Student: The target is a transglutaminase superfamily protein from Kribbella steppae: MTFVDDVPASVATADHVPVDDQSSRTVPLWPIPDDLLHTYRTLLSKAWSPRTIHPDFAFTRIDGKPVSRGQCGVTSAWLLHKLRQWQPEIEATYCYGEVVSLDETLADHCWVEIKGSSSPECWVVDLTCDQFDVFKGEAVRCESHDSLKRRSIEYKAISQLSYGDLKRDLVWKRFKKLKYRIRLSSPLATVRLRFATATRSS

The starting binder is a nanobody: QVQLQESGGGLVQAGGSLRLSCAASGYIFSIYRMGWYRQAPGKEREFVAAITTSGITNYADSVKGRFTISRDNAKNTVYLQMNSLKPEDTAVYYCAASDPRYFDYNYWGQGTQVTVSS

In silico complex, binder last:
């Protein structure tokens, strides 16, 4: 059973981004546009449920904890899936590990790392970083390892999985439930994401 | 392949204590995330406690302050110290391990019965 090349059809106010129908290849922008990542976070947060949560958190009340608690795995899997649909050759991995600052360690955290074709740096994309107090409630992070390190913040991967390897992880089953819920919450059938064409000004 | 063997279960009076052990074999224990789950008759298996490879712990609300998870990497063993036991803690307790490539648990022990009498 192949996944239809559907994308989330959630229509955001920012979906007015020009669609490039030109014959020339679209060049991806790095890092990913911040407004798009926030749109994804909003869509994901509406779709999280007890069926998508990591088992360690399934029977625990969330007393003062962010709603994203226990959802970082399925969220990162969804993001990697979307990136692969968007750009099949993208060098992106699903990461599991810890996030460390001077004052805090966030254990058992998942995120996506992307290596851009035109950039020497590896980028962290985290749609559940509101679990880490140093970010002061910000839910979305797209930042290079070097920039984070200058702020004394380090995403330390214990493991990194390709998209193919991710399909064999148990998170895949919970991710499929998340994906189904996202499709049900969107009235639009299918929308393919397209990069905005980079414009050279200088 | 990892094999997990729980021990230390038994019958104890309410307010008492037990220490569960889970011996791991067949792989490098120090790189595994370890956890304890429990299942009472007719109920779903539920989370009790977990410990990361770096020693950070997490607990279910119902056991926080009463139970302590720890690990001894030299002995390939994870422990659950259970204090102030209540009848509602009665269950089969399972040890679980996560392959270092994955976040979700891949390996489960056979379980050990804990019975707390009033």
């Amino acid at each position: 059973m192949t996944f239809v090349d559907d994308v989330p059809a959630s229509v955001a106010t920012a979906d007015h981004v020009p669609v490039d129908d030109q014959s020339s290849r679209t060049v991806p922008l790095w890092p990913i546009p911040d407004d798009l990542l926030h749109t994804y976070r909003t869509l994901l947060s509406k779709a999280w449920s007890p069926r998508t949560i990591h088992p360690d958190f399934a029977f625990t009340r969330i007393d003062g904890k962010p709603v994203s608690r226990g959802q970082c795995g399925v969220t990162s899997a969804w993001l990697l899936h979307k990136l692969r649909q968007w750009q099949p050759e993208i060098e992106a991995t699903y990461c599991y590990g810890e996030v460390v600052s001077l004052d805090e360690t966030l254990a058992d955290h998942c995120w996506v790392e992307i290596k851009g074709s035109s950039s020497p740096e590896c980028w962290v994309v985290d749609l559940t970083c509101d679990q880490f107090d140093v970010f002061k409630g910000e839910a979305v992070r797209c930042e290079s390892h070097d920039s984070l390190k200058r702020r004394s913040i380090e995403y330390k991967a214990i493991s990194q999985l390709s998209y193919g390897d991710l399909k064999r992880d148990l998170v895949w089953k919970r991710f499929k439930k998340l994906k189904y819920r996202i499709r049900l919450s969107s009235p639009l059938a299918t929308v393919r994401l397209r990069f905005a064409t980079a414009t050279r000004s200088s | 392949q990892v094999q997990l063997q729980e021990s230390g279960g038994g019958l104890v009076q309410a307010g008492g204590s037990l220490r569960l052990s889970c011996a791991a074999s067949g792989y490098i224990f120090s790189i595994y995330r370890m956890g304890w789950y429990r299942q009472a008759p007719g109920k779903e298996r539920e989370f009790v406690a977990a410990i990361t490879t770096s020693g950070i712990t997490n607990y279910a609300d119902s056991v926080k302050g009463r139970f302590t998870i720890s690990r001894d990497n030299a002995k390939n063993t994870v422990y659950l110290q259970m204090n102030s036991l209540k009848p509602e803690d009665t269950a089969v307790y399972y040890c679980a391990a996560s392959d270092p490539r994955y976040f979700d648990y891949n390996y489960w022990g056979q379980g050990t019965q804990v019975t707390v009498s009033s």

How does it sit on the target?

Tutor: All structures and outcomes here are computed, and none comes from an assay. Numbering runs sequentially along each chain, without an antibody scheme.

In CDR1, Arg33 forms salt bridges with target Asp56 and Asp108. Framework residues Tyr37, Glu44, Glu46 and Phe47 meet the target loop carrying Pro55, Asp56 and Phe59. CDR2 reaches target Glu98, Thr105 and Ala107. CDR3 sets Phe103 against target His54, Tyr96, Asp108 and Cys110, hydrogen-bonds through its backbone to target Ser159, and pairs its Asp104 with target Arg174.

Student: The first trial is N58R/Y102F/F103Y. Besides those Phe103 contacts, Asn58 grazes target Phe57 and Arg69, and Tyr102 rests on target Asp169. What happens?

Tutor: It outperforms the start in silico and becomes the incumbent, the design that further mutations build on. Arg58 lies against target Phe57 and forms a salt bridge with target Asp56, Phe102 adds target Leu161, and Tyr103 keeps the same neighbors. Charge pairing and extra nonpolar contact may both help, but no mutation can be credited individually.

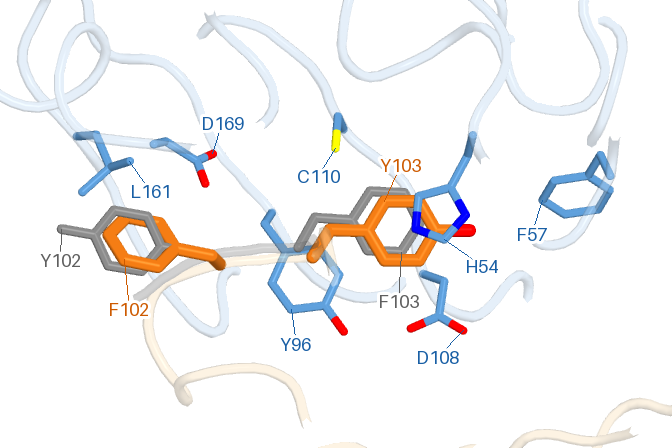
F103Y and Y102F are shown with old side chains gray, new ones orange, and target residues, including His54, Tyr96, Leu161 and Asp169, blue. In every panel, a dashed line is a polar contact in that particular model; the text counts only contacts that most of the models share.

Student: What about F29S/S54N? Phe29 in CDR1 has no stable target contact, and Ser54 in CDR2 hydrogen-bonds to target Glu98.

Tutor: The pair is predicted to be helpful and is carried forward. Ser29 makes no lasting contact either, and Asn54 keeps the bond. Binder Tyr32 now engages target Tyr96, Glu98 and Ile158, so CDR1 may settle differently, through either mutation.

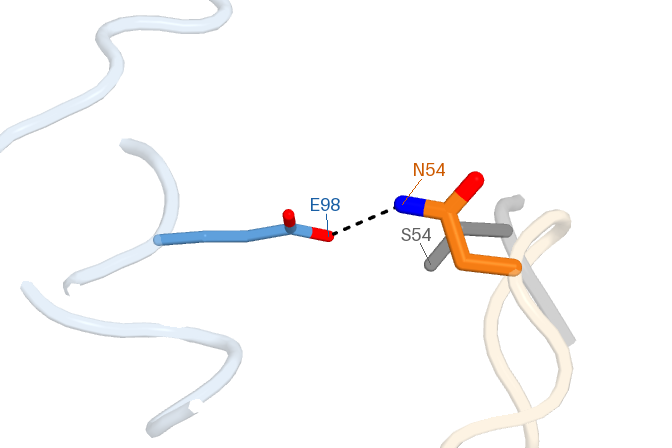
S54N is shown beside target Glu98.

Student: Next is R58Y/Y103F. In the incumbent, Arg58 pairs with target Asp56 and Asp108 and touches target Phe57, while Tyr103 sits among target His54, Tyr96, Asp108 and Cys110.

Tutor: It underperforms badly in silico and is dropped. The binder cannot be placed reliably, so there are no new contacts to read. Losing a positive charge near two aspartates is one possible cause.

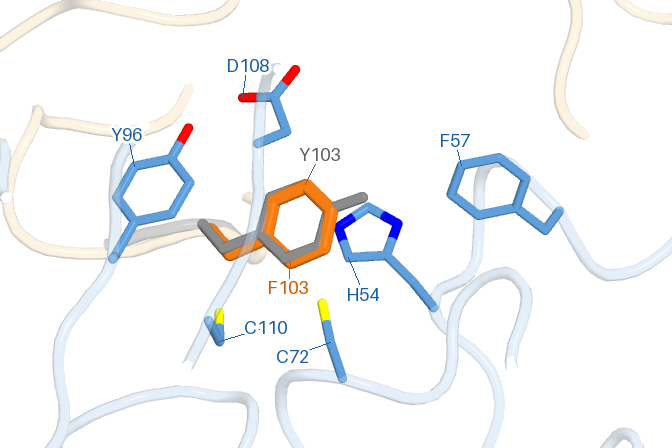
Y103F is shown with target His54, Tyr96, Asp108 and Cys110.

Student: And Y32S? That CDR1 tyrosine leans on target Tyr96 and Ile158 and hydrogen-bonds to target Glu98.

Tutor: This variant is predicted to bind more weakly, so Tyr32 stays. Ser32 has no persistent contact, binder Ile56 leaves target Thr105, and binder Pro100 loses its backbone bond to target Ser159. The cause could be serine's effect on loop shape rather than the missing ring itself.

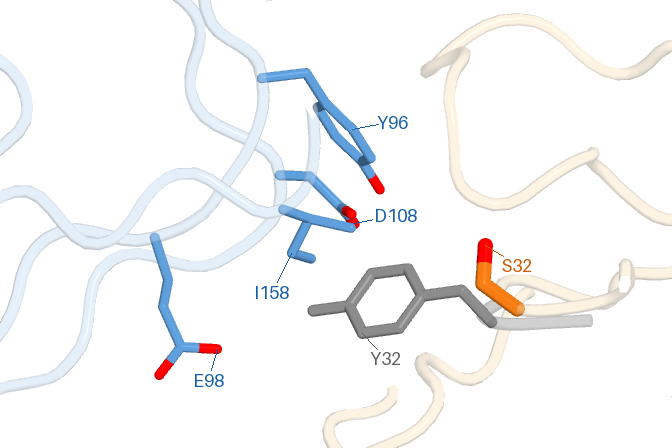
Y32S is shown near target Tyr96, Glu98 and Ile158.

Student: What does Y103P do, replacing the CDR3 ring that meets target His54, Tyr96, Asp108 and Cys110?

Tutor: It is computed to be strongly unfavorable and is discarded. Pro103 reaches only target Tyr96, and binder Tyr37 and Arg101 each lose hydrogen bonding to the target. Proline probably leaves the site underfilled while constraining the backbone.

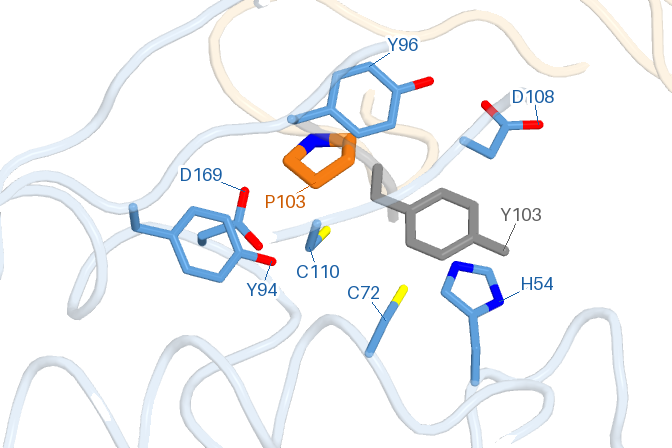
Y103P is shown among target His54, Tyr96, Asp108 and Cys110.

Student: Take R33Y/I56Y/Y105F. Arg33 bridges target Asp56 and Asp108, Ile56 covers target Thr105 and Ala107, and Tyr105 touches target His54 and hydrogen-bonds to target Asp56.

Tutor: Together they are predicted to be very harmful, and the incumbent stands. No dependable binding arrangement emerges. Removing the Arg33 salt bridges is a plausible cause, though this trial cannot separate the mutations.

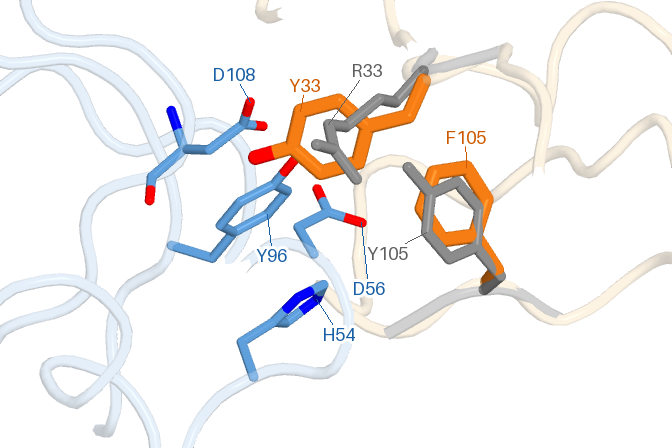
R33Y and Y105F are overlaid on the earlier design's pose, near target His54, Asp56 and Asp108.

Student: How about T52R? Thr52 in CDR2 only brushes target Ala107 and Asp108.

Tutor: It underperforms by a wide margin in silico and is set aside. Arg52 gains a salt bridge with target Asp108, but binder Arg33 loses its close fit against that residue, as does binder Tyr37 against target Asp56. Binder Tyr32 also loses its bond to target Glu98. The long side chain may crowd an aspartate that already has partners.

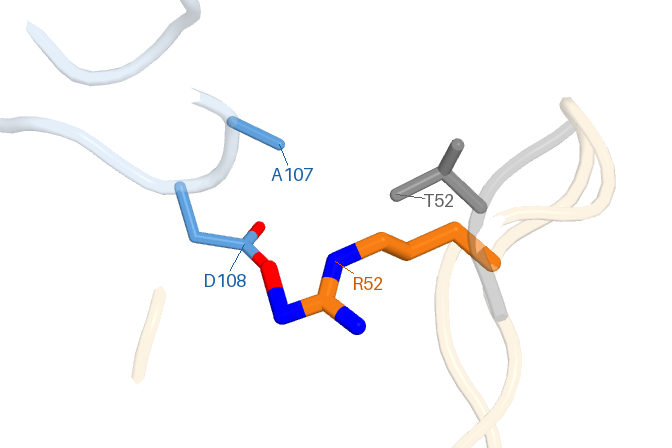
T52R is shown beside target Ala107 and Asp108.

Student: Then comes F102I/Y103A/Y105Q, all in CDR3. Phe102 touches target Leu161 and Asp169, Tyr103 occupies the site by target Tyr96, and Tyr105 meets target His54 and Asp56.

Tutor: The combination is computed to be highly unfavorable and is not kept. The prediction settles on no trustworthy complex. Removing three rings at once likely takes away too much fitted surface.

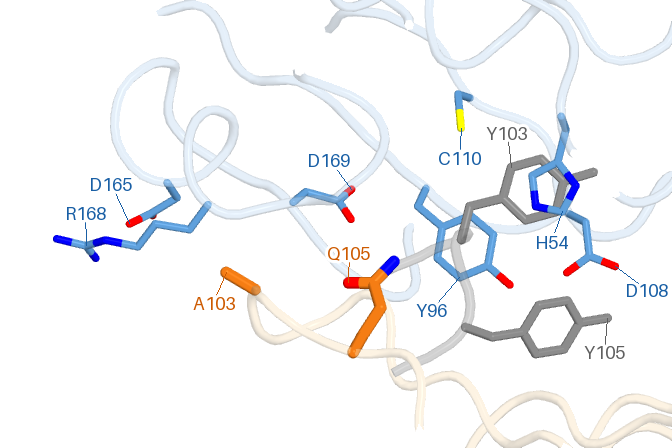
Y103A and Y105Q are overlaid on the earlier design's pose, with target His54, Tyr96, Asp108 and Asp169.

Student: And R101F? Arg101 in CDR3 bonds to target Ser159 through its backbone.

Tutor: It is predicted to bind far more weakly, so arginine remains. Phe101 keeps that bond and rests against the same serine, while binder Glu46 parts from target Phe59. These modest changes do not explain so large a drop.

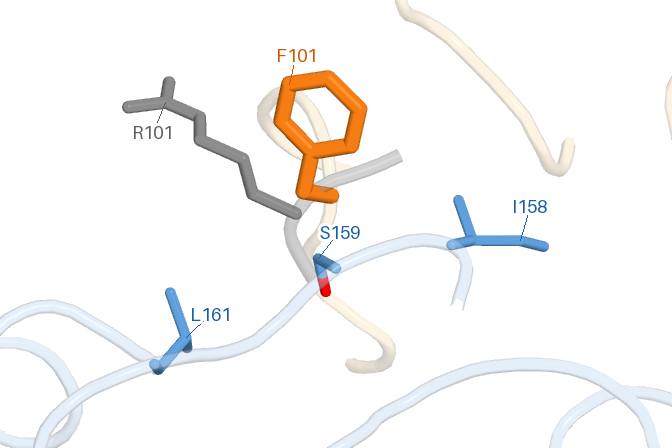
R101F is shown with target Ile158, Ser159 and Leu161.

Student: What of R58I/Y103K? Arg58 pairs with target Asp56 and Asp108, and Tyr103 contacts target His54, Tyr96, Asp108 and Cys110.

Tutor: This trial is predicted to be severely harmful, leaving the incumbent in place. The binder's position is too uncertain to describe. Isoleucine cannot form salt bridges, and lysine may be a poor substitute for a flat ring even beside an aspartate. Either could matter.

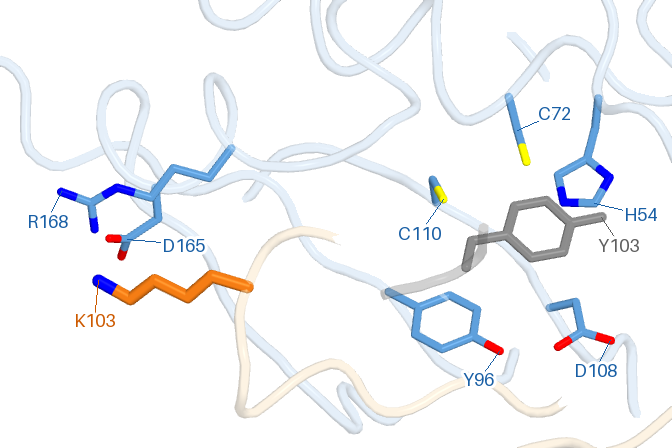
Y103K is overlaid on the earlier design's pose, among target His54, Tyr96, Asp108 and Cys110.

Student: How does Y32G fare? Tyr32 still contacts target Tyr96, Glu98 and Ile158.

Tutor: It outperforms the incumbent in silico and replaces it. Gly32 has no stable target contact. Binder Arg101 and Asp104 gain contact with target Ser159 and Val171, respectively, while binder Tyr37, Glu46 and Pro100 give up some. Since serine also removes the ring yet underperforms, glycine's backbone freedom may be what helps. The contacts alone do not explain it.

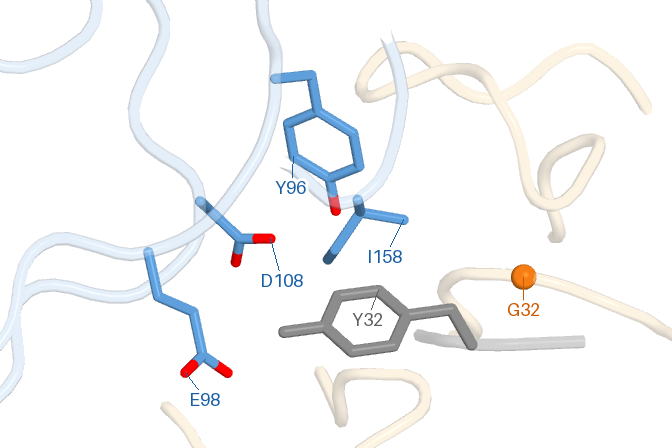
Y32G is shown near target Tyr96, Glu98 and Ile158.

Student: Next is F102K/Y103W. Phe102 now lies against target Leu161, Arg168 and Asp169, and Tyr103 holds its place by target His54 and Tyr96.

Tutor: The pair is computed to be unfavorable and is dropped. Lys102 trades the ring's contacts for a salt bridge with target Asp169. Trp103 hydrogen-bonds to target His54 and adds target Phe57 and Cys72. However, binder Asn54 loses its bond to target Glu98, and binder Ile56 leaves target Ala107. The larger ring may shift the binder, or the lost nonpolar contact at binder position 102 may be costly.

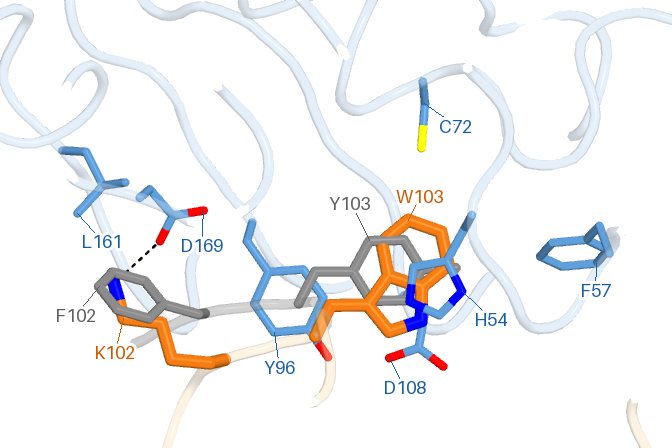
Y103W and F102K are shown with target His54, Phe57, Tyr96, Leu161 and Asp169.

Student: What about Y103F alone, at that site of target His54, Tyr96, Asp108 and Cys110?

Tutor: It is predicted to be harmless, with no clear gain, so Tyr103 stays. Phe103 keeps those neighbors and adds a backbone hydrogen bond to target His54. The hydroxyl seems dispensable, which casts suspicion on R58Y in the earlier R58Y/Y103F trial, although the incumbent has since changed.

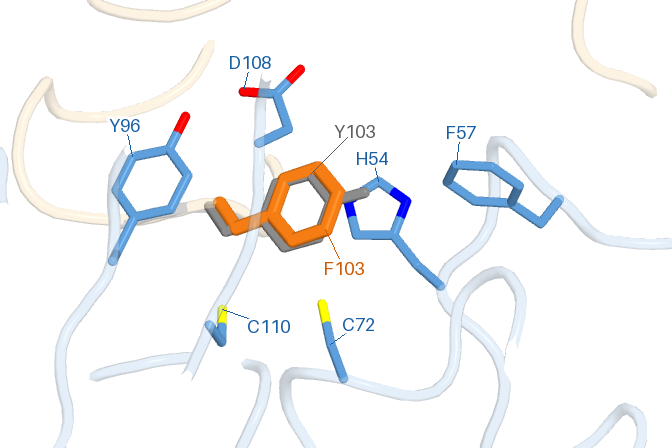
Y103F is shown among target His54, Tyr96, Asp108 and Cys110.

Student: And R58M/Y105H? Arg58 now touches target Phe57 and sits near the like-charged target Arg69, without its salt bridges. Tyr105 still meets target His54 and Asp56.

Tutor: This variant underperforms heavily in silico and is discarded. Met58 still touches target Phe57, but His105 holds no lasting contact, and binder Tyr37 loses its bond to the backbone of target Asp56. The lost charge or the smaller, more polar ring could be responsible.

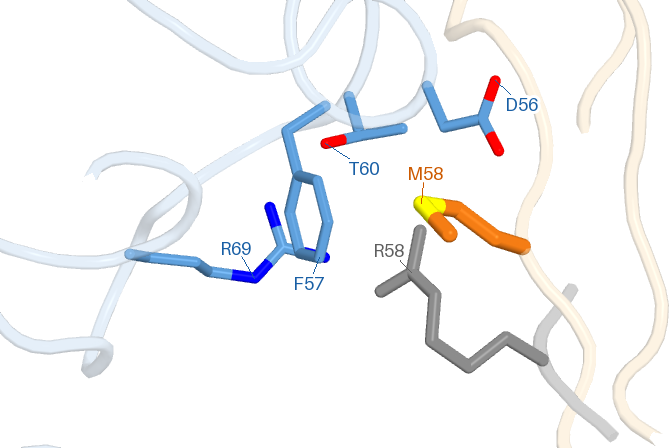
R58M is shown near target Asp56, Phe57 and Arg69.

Student: What does Y105F do alone? Tyr105 rests on target His54 and Asp56, hydrogen-bonding to the latter.

Tutor: It is predicted to bind more tightly and becomes the incumbent. Phe105 only skims target Asp56 and Leu170. Binder Glu46 regains target Phe59, while binder Asp104 leaves target Val171. The contacts give no clear reason for the gain, though target Asp56 has other partners and may not need the hydroxyl.

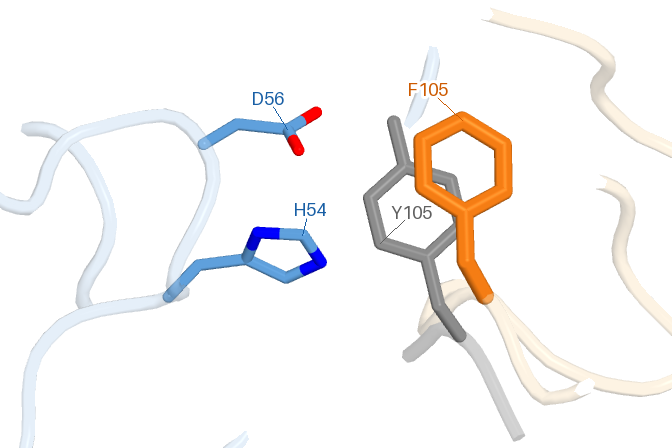
Y105F is shown beside target His54 and Asp56.

Student: Which design is best overall?

Tutor: The one carrying F29S/Y32G/S54N/N58R/Y102F/F103Y/Y105F, which far outperforms the start in silico and has a confidently predicted interface. Its sequence is: QVQLQESGGGLVQAGGSLRLSCAASGYISSIGRMGWYRQAPGKEREFVAAITTNGITRYADSVKGRFTISRDNAKNTVYLQMNSLKPEDTAVYYCAASDPRFYDFNYWGQGTQVTVSS

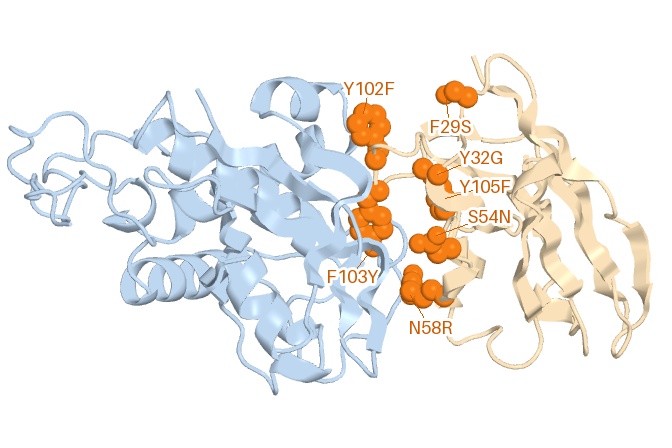
The whole final complex is shown with the target pale blue, the binder pale orange, and side chains that differ from the start as orange spheres.

Student: So what does this target want from a binder?

Tutor: The predictions favor tyrosine or phenylalanine at binder position 103, against target His54, Tyr96, Asp108 and Cys110, with binder Arg33 and Tyr37 serving the nearby aspartates. The favored design also sets Phe102 against target Leu161, Asp104 against target Arg174, Asn54 against target Glu98 and Ile56 against target Ala107, and keeps Arg58. None of these supporting residues is tested alone. Single mutations favor glycine at binder position 32 and phenylalanine at 105, despite their sparse contacts.

On the binder, the predictions argue against serine at 32, arginine at 52, phenylalanine at 101 and proline at 103, and against combinations that strip the CDR3 rings or remove Arg33 or Arg58. An added salt bridge or larger ring is not expected to help if it unsettles the contacts around it.